Fitting a nanobody to a bacterial methyltransferase domain

The surface this nanobody covers is a patch of loops and neighboring strands on a bacterial methyltransferase domain-containing protein. It offers a proline beside a tryptophan, exposed backbone, histidines and a positively charged arginine.

Target: MATLEFGEEGARQVERTYATPDVVAQRAQVLALLAPQAGERVLDIGSGPGYLAESIADAVGPTGAVHGLDPSEAMNALAKARCTSRPWVHIQ

Starting nanobody: EVQLQESGGGLVQAGGSLRLSCAASGSISSDANMGWYRQAPGKQREVVAVINSEGTTWYVDSVKGRFTISRDNAKNTVYLQMNSLKPEDTAVYYCNVKPPSIFEPDEWGKGTLVTVSS

Backbone model:
């Protein structure tokens, strides 16, 4: 079932779910398969609260780029906050 | 076509300061990232600092607290204020513009030499 969006509180609850051990392990598996390299430019569709975008951003580094796309304004606000120290991350 | 012109390099004593400028000719997207790289003799080019269109900055650890990147979007110009210079900062400094599209290549300046004497 897709995330049920009902504002900032709902978005924070989804964010907490993304930090659970099972979801962290899933994200690690995705990251290992994607294998982003320094300097690469990556598009992250459905970036949600930005956990995957953050990991990709650290792997590609300041010479690369990450573009995160999510239709939810509440998710994008969380992702922007999570990625705020990385000017090569663009959340929309 | 965008052309980048660096200025402000030169010879300076350790502990001194220099300010580099890089003006872009032609049209640059307001969303482009700008940055400074450097290449010391016998070494690979390394990123020094990056700034996005919103003013968020990143610095390599070796220059934090000493260098400041800034940009003037109206003039399509990026700056690097370099304070407390050390001999290990000696390098050719290159301006970089990274377009917002992943399908467009970076633009690079021709470089300006900074020499820091002990």
């Amino acid at each position: 079932m897709a995330t049920l969006e009902f504002g900032e509180e709902g978005a924070r609850q989804v964010e907490r779910t993304y930090a659970t051990p099972d979801v962290v392990a899933q994200r690690a598996q995705v990251l290992a398969l994607l294998a982003p390299q320094a300097g690469e430019r990556v598009l992250d569709i459905g970036s949600g609260p930005g956990y995957l975008a953050e990991s990709i951003a650290d792997a590609v580094g300041p010479t690369g780029a990450v573009h995160g796309l999510d239709p939810s304004e509440a998710m994008n606000a969380l992702a922007k906050a999570r990625c705020t120290s990385r000017p090569w991350v663009h959340i929309q | 076509e965008v052309q980048l012109q660096e200025s402000g390099g030169g010879l300076v004593q350790a502990g001194g300061s220099l300010r580099l400028s890089c003006a872009a000719s032609g049209s640059i997207s307001s969303d482009a990232n700008m940055g400074w790289y450097r290449q010391a003799p016998g070494k690979q080019r390394e990123v020094v600092a990056v700034i996005n269109s919103e003013g968020t900055t990143w610095y390599v650890d070796s220059v934090k607290g000493r260098f400041t990147i800034s940009r003037d979007n109206a003039k399509n110009t990026v700056y690097l204020q370099m304070n407390s210079l050390k001999p290990e900062d000696t390098a050719v400094y290159y301006c970089n513009v990274k377009p917002p599209s992943i399908f467009e290549p970076d633009e690079w300046g021709k470089g300006t030499l900074v020499t820091v004497s002990s």

All structures and binding outcomes here are computational predictions, with no assay behind them. Numbering runs sequentially along each chain, without an antibody scheme. Substituted residues always belong to the nanobody. Each variant is built on the best design so far and compared with it, and its substitutions carry forward only where stated.

1. Problem: What do K98Y and P100F do in CDR3? K98 hydrogen-bonds to the target's T63 backbone and sits near the like-charged R41, while P100's backbone bonds to H67. Solution: The variant ranks about level. Y98 lies against target R41, A65 and H67, bonding to H67, and F100 meets H67 and H90. Nanobody I102 and E104 lose contacts with R41, perhaps offsetting the gains.

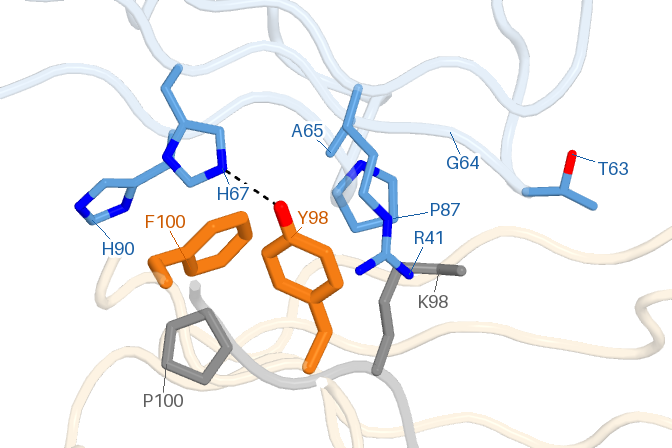
K98Y and P100F near target R41, H67 and H90, with old side chains gray, new ones orange and target residues blue. Throughout, dashed lines are the polar contacts of just the one model drawn; the text counts only contacts that most of the models share.

2. Problem: How do N52Q and W58L fare in CDR2? N52 touches target P87, and W58 rests against P62, P87 and W88. Solution: The variant scores far below the starting design, with no reliable binding pose. Losing tryptophan's broad ring is a plausible cause, though the substitutions are not separated.

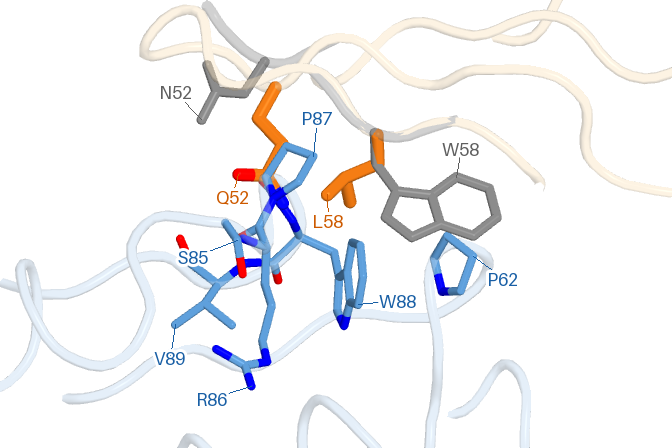
W58L and N52Q laid onto the earlier design's pose, near target P62, P87 and W88.

3. Problem: What about T56M with S101D? T56 in CDR2 touches target P87, and S101 in CDR3 makes a backbone hydrogen bond to R41. Solution: This variant ranks higher, and both substitutions carry forward. M56 stretches along the target's T84, S85, R86 and P87, while D101 only grazes R41. Wider loop coverage or extra negative charge near the arginine could be responsible.

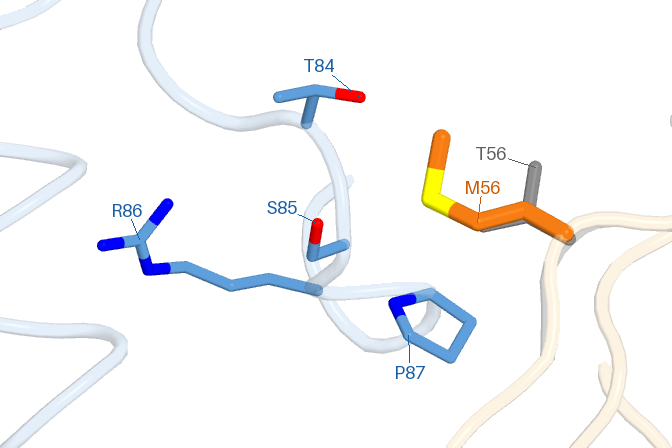
T56M beside the target loop from T84 to P87.

4. Problem: What happens with N52V and I102E? N52 touches target P87, while I102 in CDR3 lies against R41 and bonds to it through the backbone. Solution: The variant ranks far lower, and its placement on the target is uncertain. Branched valine may fit poorly at 52, or glutamate at 102, but no dependable contacts settle the matter.

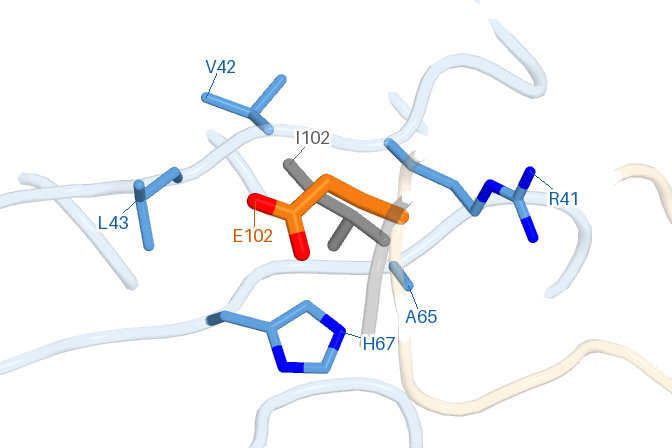
I102E near target R41, L43 and H67.

5. Problem: What does W58F do alone? W58 covers the target's P62, P87 and W88. Solution: It scores below the best design so far. F58 reaches the same residues, but the nanobody's framework residue Y37 loses touch with target T63. The smaller ring probably fills the space between the target's loops less completely.

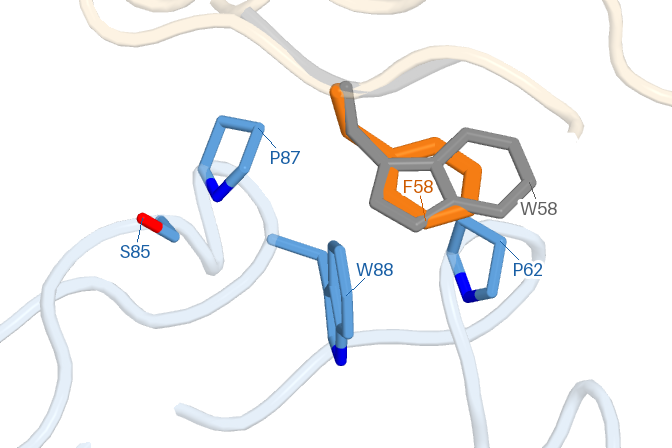
W58F among target P62, P87 and W88.

6. Problem: How does CDR3 respond to F103Y and D106L? F103 only brushes target R41, whereas D106 forms a salt bridge with it. Solution: The ranking falls far lower, and no trustworthy pose emerges. Leucine cannot pair with arginine's charge, which is the likelier explanation, although the added tyrosine hydroxyl may contribute.

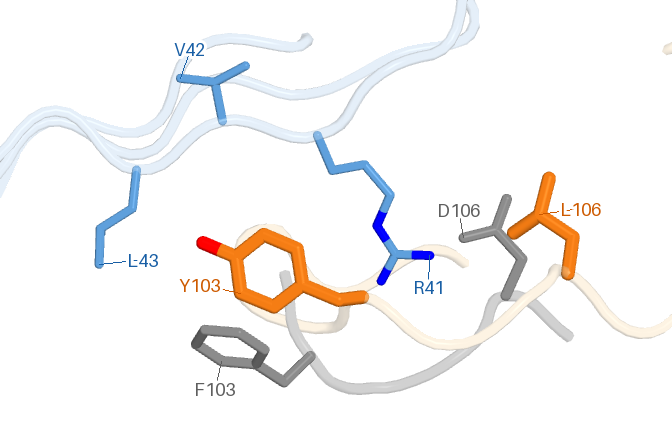
F103Y and D106L laid onto the earlier design's pose, near target R41 and L43.

7. Problem: What if N52Q is paired with I102E? N52 contacts target P87, and I102 has both packing and a backbone bond with R41. Solution: The variant ranks lower, though it holds a pose. Q52 adds hydrogen bonds to the target backbone at P87 and V89. E102 stays against R41 but loses the backbone bond and makes no salt bridge. This milder loss suggests that W58L and N52V mattered in the steep drops of variants 2 and 4.

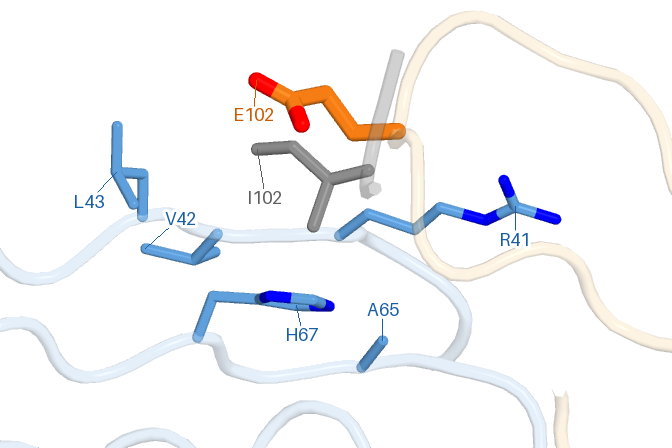
I102E alongside target R41, V42 and L43.

8. Problem: What does M56E change? M56 runs along the target loop from T84 to P87. Solution: The ranking is essentially unchanged. E56 trades that packing for hydrogen bonds to T84 and the S85 backbone. This loop apparently accepts polar contacts about as readily as nonpolar ones.

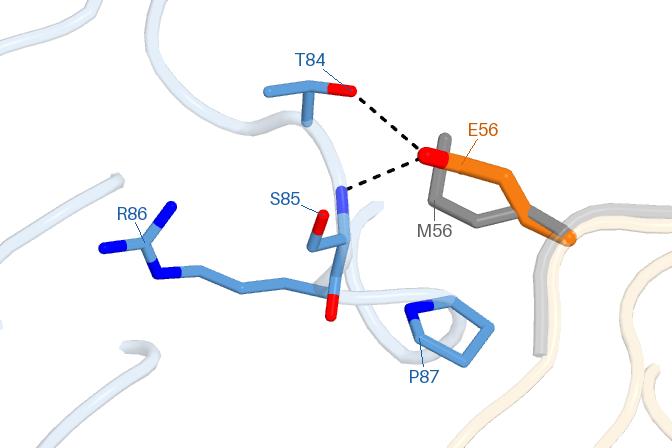
M56E next to target T84, S85 and P87.

9. Problem: Where do N33S and M56L lead? N33 in CDR1 hydrogen-bonds to the target's P87 backbone, and M56 spans T84 to P87. Solution: The variant scores below the best design so far. S33 hardly reaches P87 or H90, and L56 touches only T84. Both loosen the hold on P87, which may outweigh a new salt bridge from nanobody E54 to target K80.

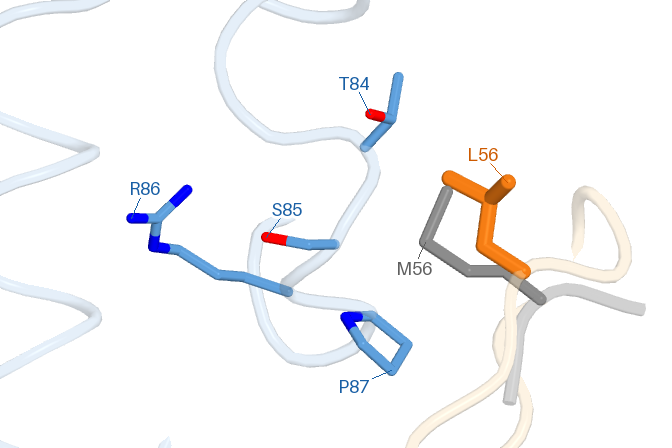
M56L by the target's T84 to P87 loop.

10. Problem: What follows from W58I and E104D? W58 sits against target P62, P87 and W88, and E104's backbone bonds to R41. Solution: This pair ranks far lower and has no credible pose. E104D may play a part, but the result fits the other losses at 58, where an aliphatic side chain seems a poor stand-in for tryptophan.

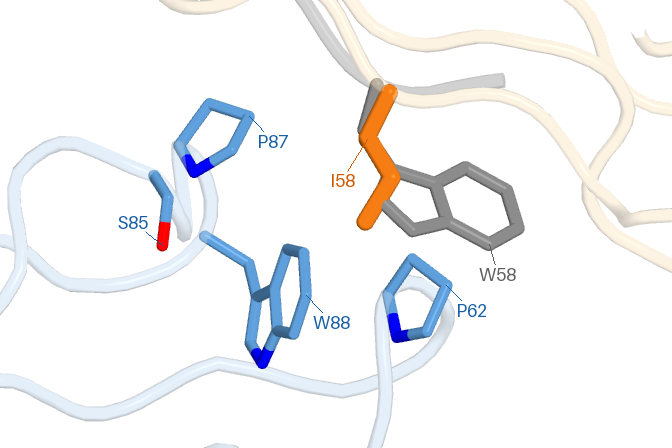
W58I with target P62, P87 and W88.

11. Problem: How do D31S and I102L compare? D31 in CDR1 touches target H90, and I102 lies against R41. Solution: The variant ranks about the same. S31 has no lasting contact, while L102 keeps the packing and backbone bond with R41 and also reaches H67. Either both changes matter little or they cancel.

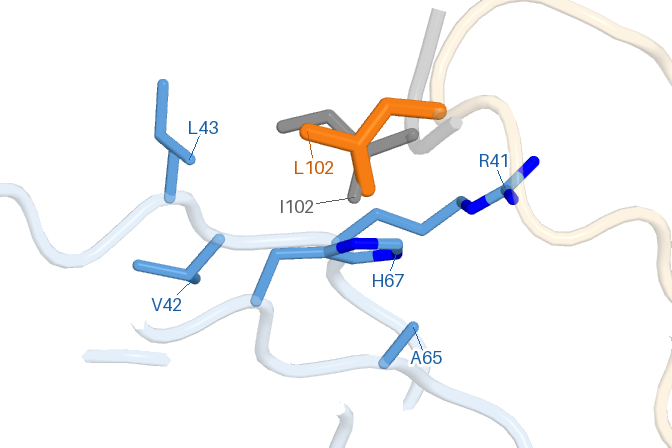
I102L near target R41 and H67.

12. Problem: What is the effect of M56S and P105E? M56 covers target T84 to P87, and P105 in CDR3 scarcely meets R41. Solution: The result is roughly a tie. S56 bonds to the T84 backbone, E105 remains at the fringe of R41, and nanobody I102 loses its backbone bond to that arginine. Again, a polar contact seems able to replace methionine's packing.

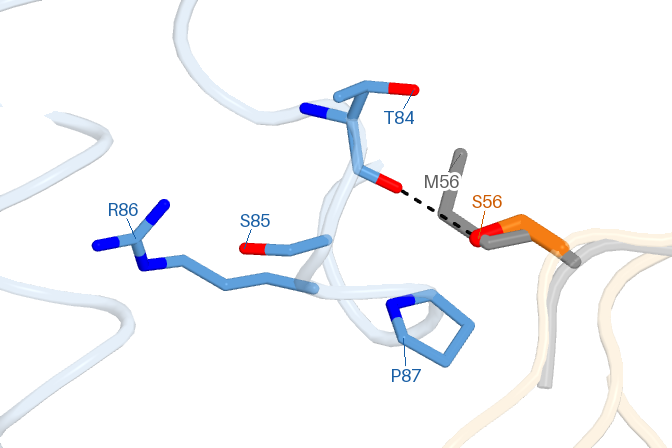
M56S facing target T84 and S85.

13. Problem: What does N33M do alone? N33 offers a hydrogen bond to the target's P87 backbone. Solution: The variant scores above the best design so far, and M33 carries forward. Methionine gives up the bond and nestles against P87 and W88, while nanobody K98 gains contact with target G64. Those rings probably suit a flexible nonpolar chain better than a small amide.

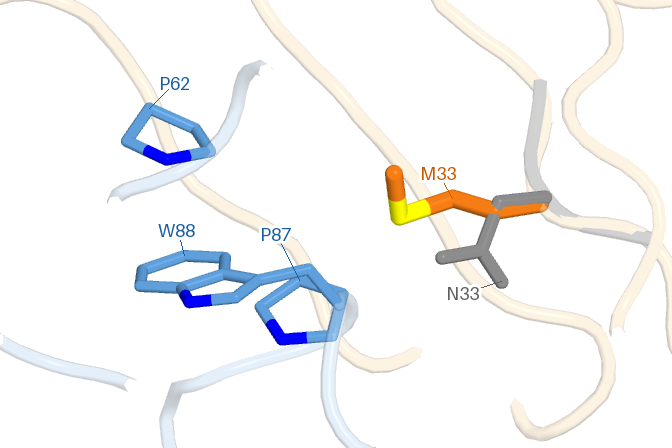
N33M near target P62, P87 and W88.

14. Problem: What comes of T57I and I102T? T57 in CDR2 skims target S85 and P87. I102 now lies against R41, V42 and L43, with its backbone bonded to R41. Solution: The ranking holds about steady. I57 stays peripheral, and T102 keeps only the packing with R41. A new backbone bond from nanobody P99 to R41 may compensate.

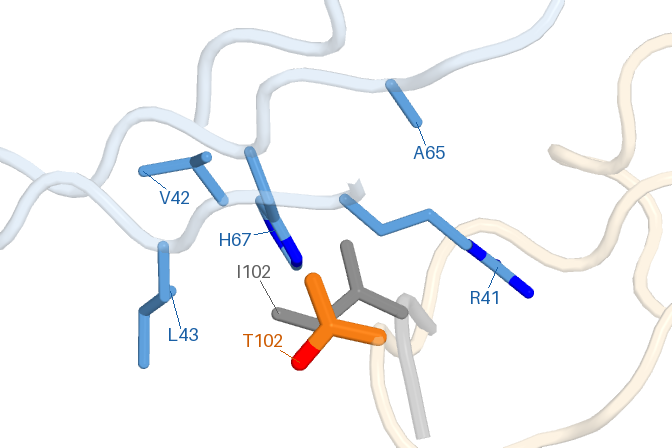
I102T beside target R41, V42 and L43.

15. Problem: How do K98L and D101Q play out? K98 bonds to the target's T63 backbone and touches G64, and D101's backbone now bonds to R41. Solution: The variant ranks lower. L98 rests on R41 instead, Q101 barely reaches it, and nanobody P100 loses contact with H90. The lost hydrogen bonds or the lost negative charge near R41 could account for the drop.

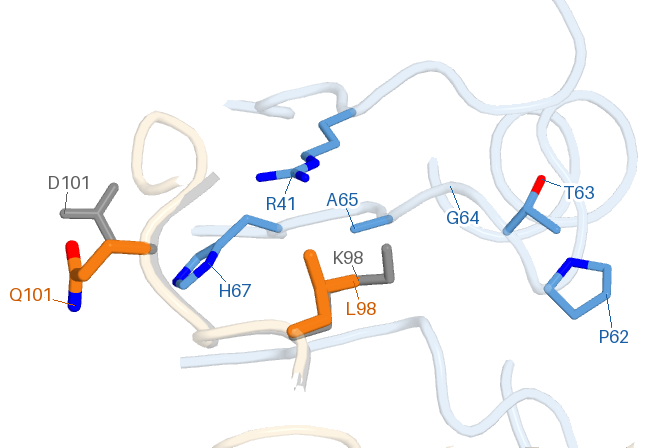
K98L and D101Q near target R41, T63 and G64.

16. Problem: What about M56T with I102L? M56 spans target T84 to P87, and I102 contacts R41, V42 and L43. Solution: The variant scores about even. T56 touches S85 and P87, L102 meets R41, L43 and H67, and nanobody D31 and P100 slip off H90. Returning to threonine costs little here, which cautions against crediting methionine alone for variant 3.

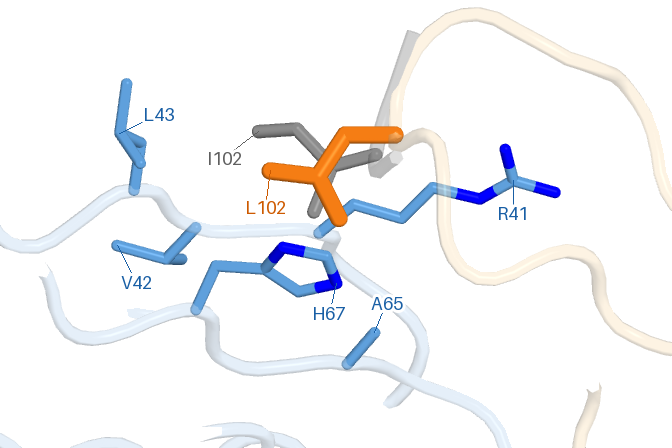
I102L with target R41, L43 and H67.

17. Problem: What do D31F and I51N bring? D31 touches target H90, and I51 in CDR2 has only marginal contact with P87. Solution: The variant ranks lower. F31 still meets H90, N51 stays marginal, and nanobody N52 gains a bond to the P87 backbone. However, nanobody M56 loses S85 and R86, and P100 loses H90. Position 51 usually faces the nanobody's core, so a polar residue there may unsettle CDR2.

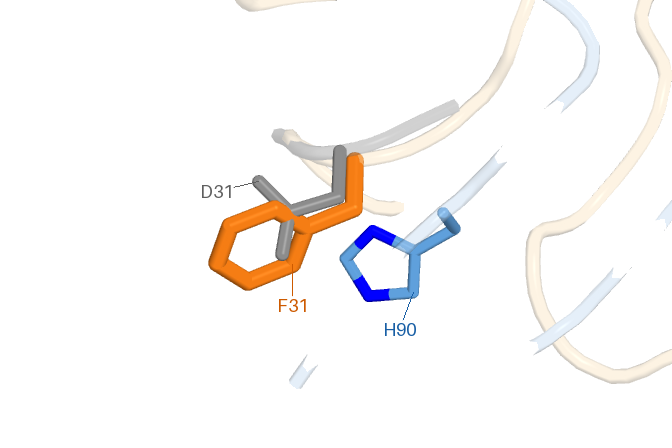
D31F next to target H90.

18. Problem: How do P100L and I102S affect CDR3? P100 touches target H90 and bonds to H67 through its backbone. I102 bonds to R41 and lies against R41, V42 and L43. Solution: The variant ranks higher, and both substitutions carry forward. L100 rests on W88 and H90, while S102 keeps only the backbone bond. Nanobody P99 gains a backbone bond to R41, and F103 settles against that arginine. Together the changes may let CDR3 fit more closely.

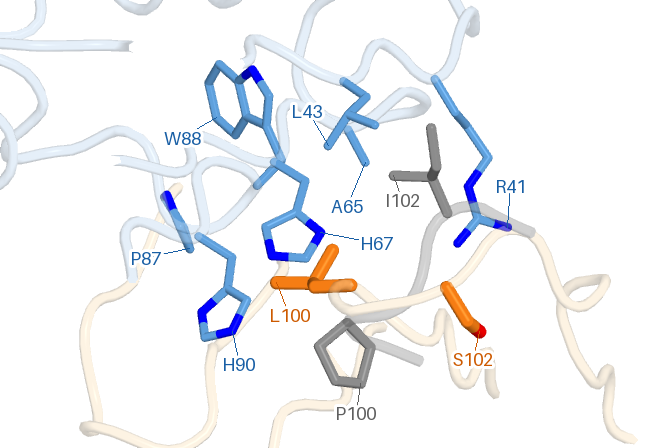
P100L and I102S near target R41, W88 and H90.

The best design overall carries N33M, T56M, P100L, S101D and I102S. It ranks far higher than the starting nanobody, and its interface is predicted with confidence.

Final nanobody: EVQLQESGGGLVQAGGSLRLSCAASGSISSDAMMGWYRQAPGKQREVVAVINSEGMTWYVDSVKGRFTISRDNAKNTVYLQMNSLKPEDTAVYYCNVKPLDSFEPDEWGKGTLVTVSS

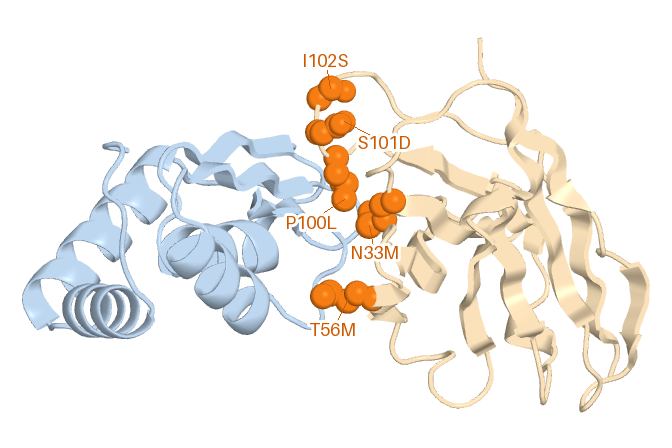
The final complex, with the target pale blue, the nanobody pale orange and side chains that differ from the start as orange spheres.

What does this target want from a binder? The predictions favor nonpolar cover over its P62, P87 and W88. That means tryptophan at nanobody position 58 and methionine at 33, each supported by a single-substitution variant. Leucine at 100 extends the cover to H90, though its benefit appears only together with S102. Framework residues Y37 and V47 meet the target's T63, and K98 bonds to its backbone.

At target R41, the predictions favor backbone hydrogen bonds from CDR3, packing from F103 and a salt bridge from D106. Position 102 needs no large side chain, and position 56 accepts methionine, glutamate, serine or threonine in the settings tried.

The clearest thing to avoid is shrinking W58. Replacing N52, losing the acid at 106, putting glutamate at 102, leucine at 98 or a polar residue at 51 also accompany lower predicted rankings, although each of those warnings rests on paired substitutions.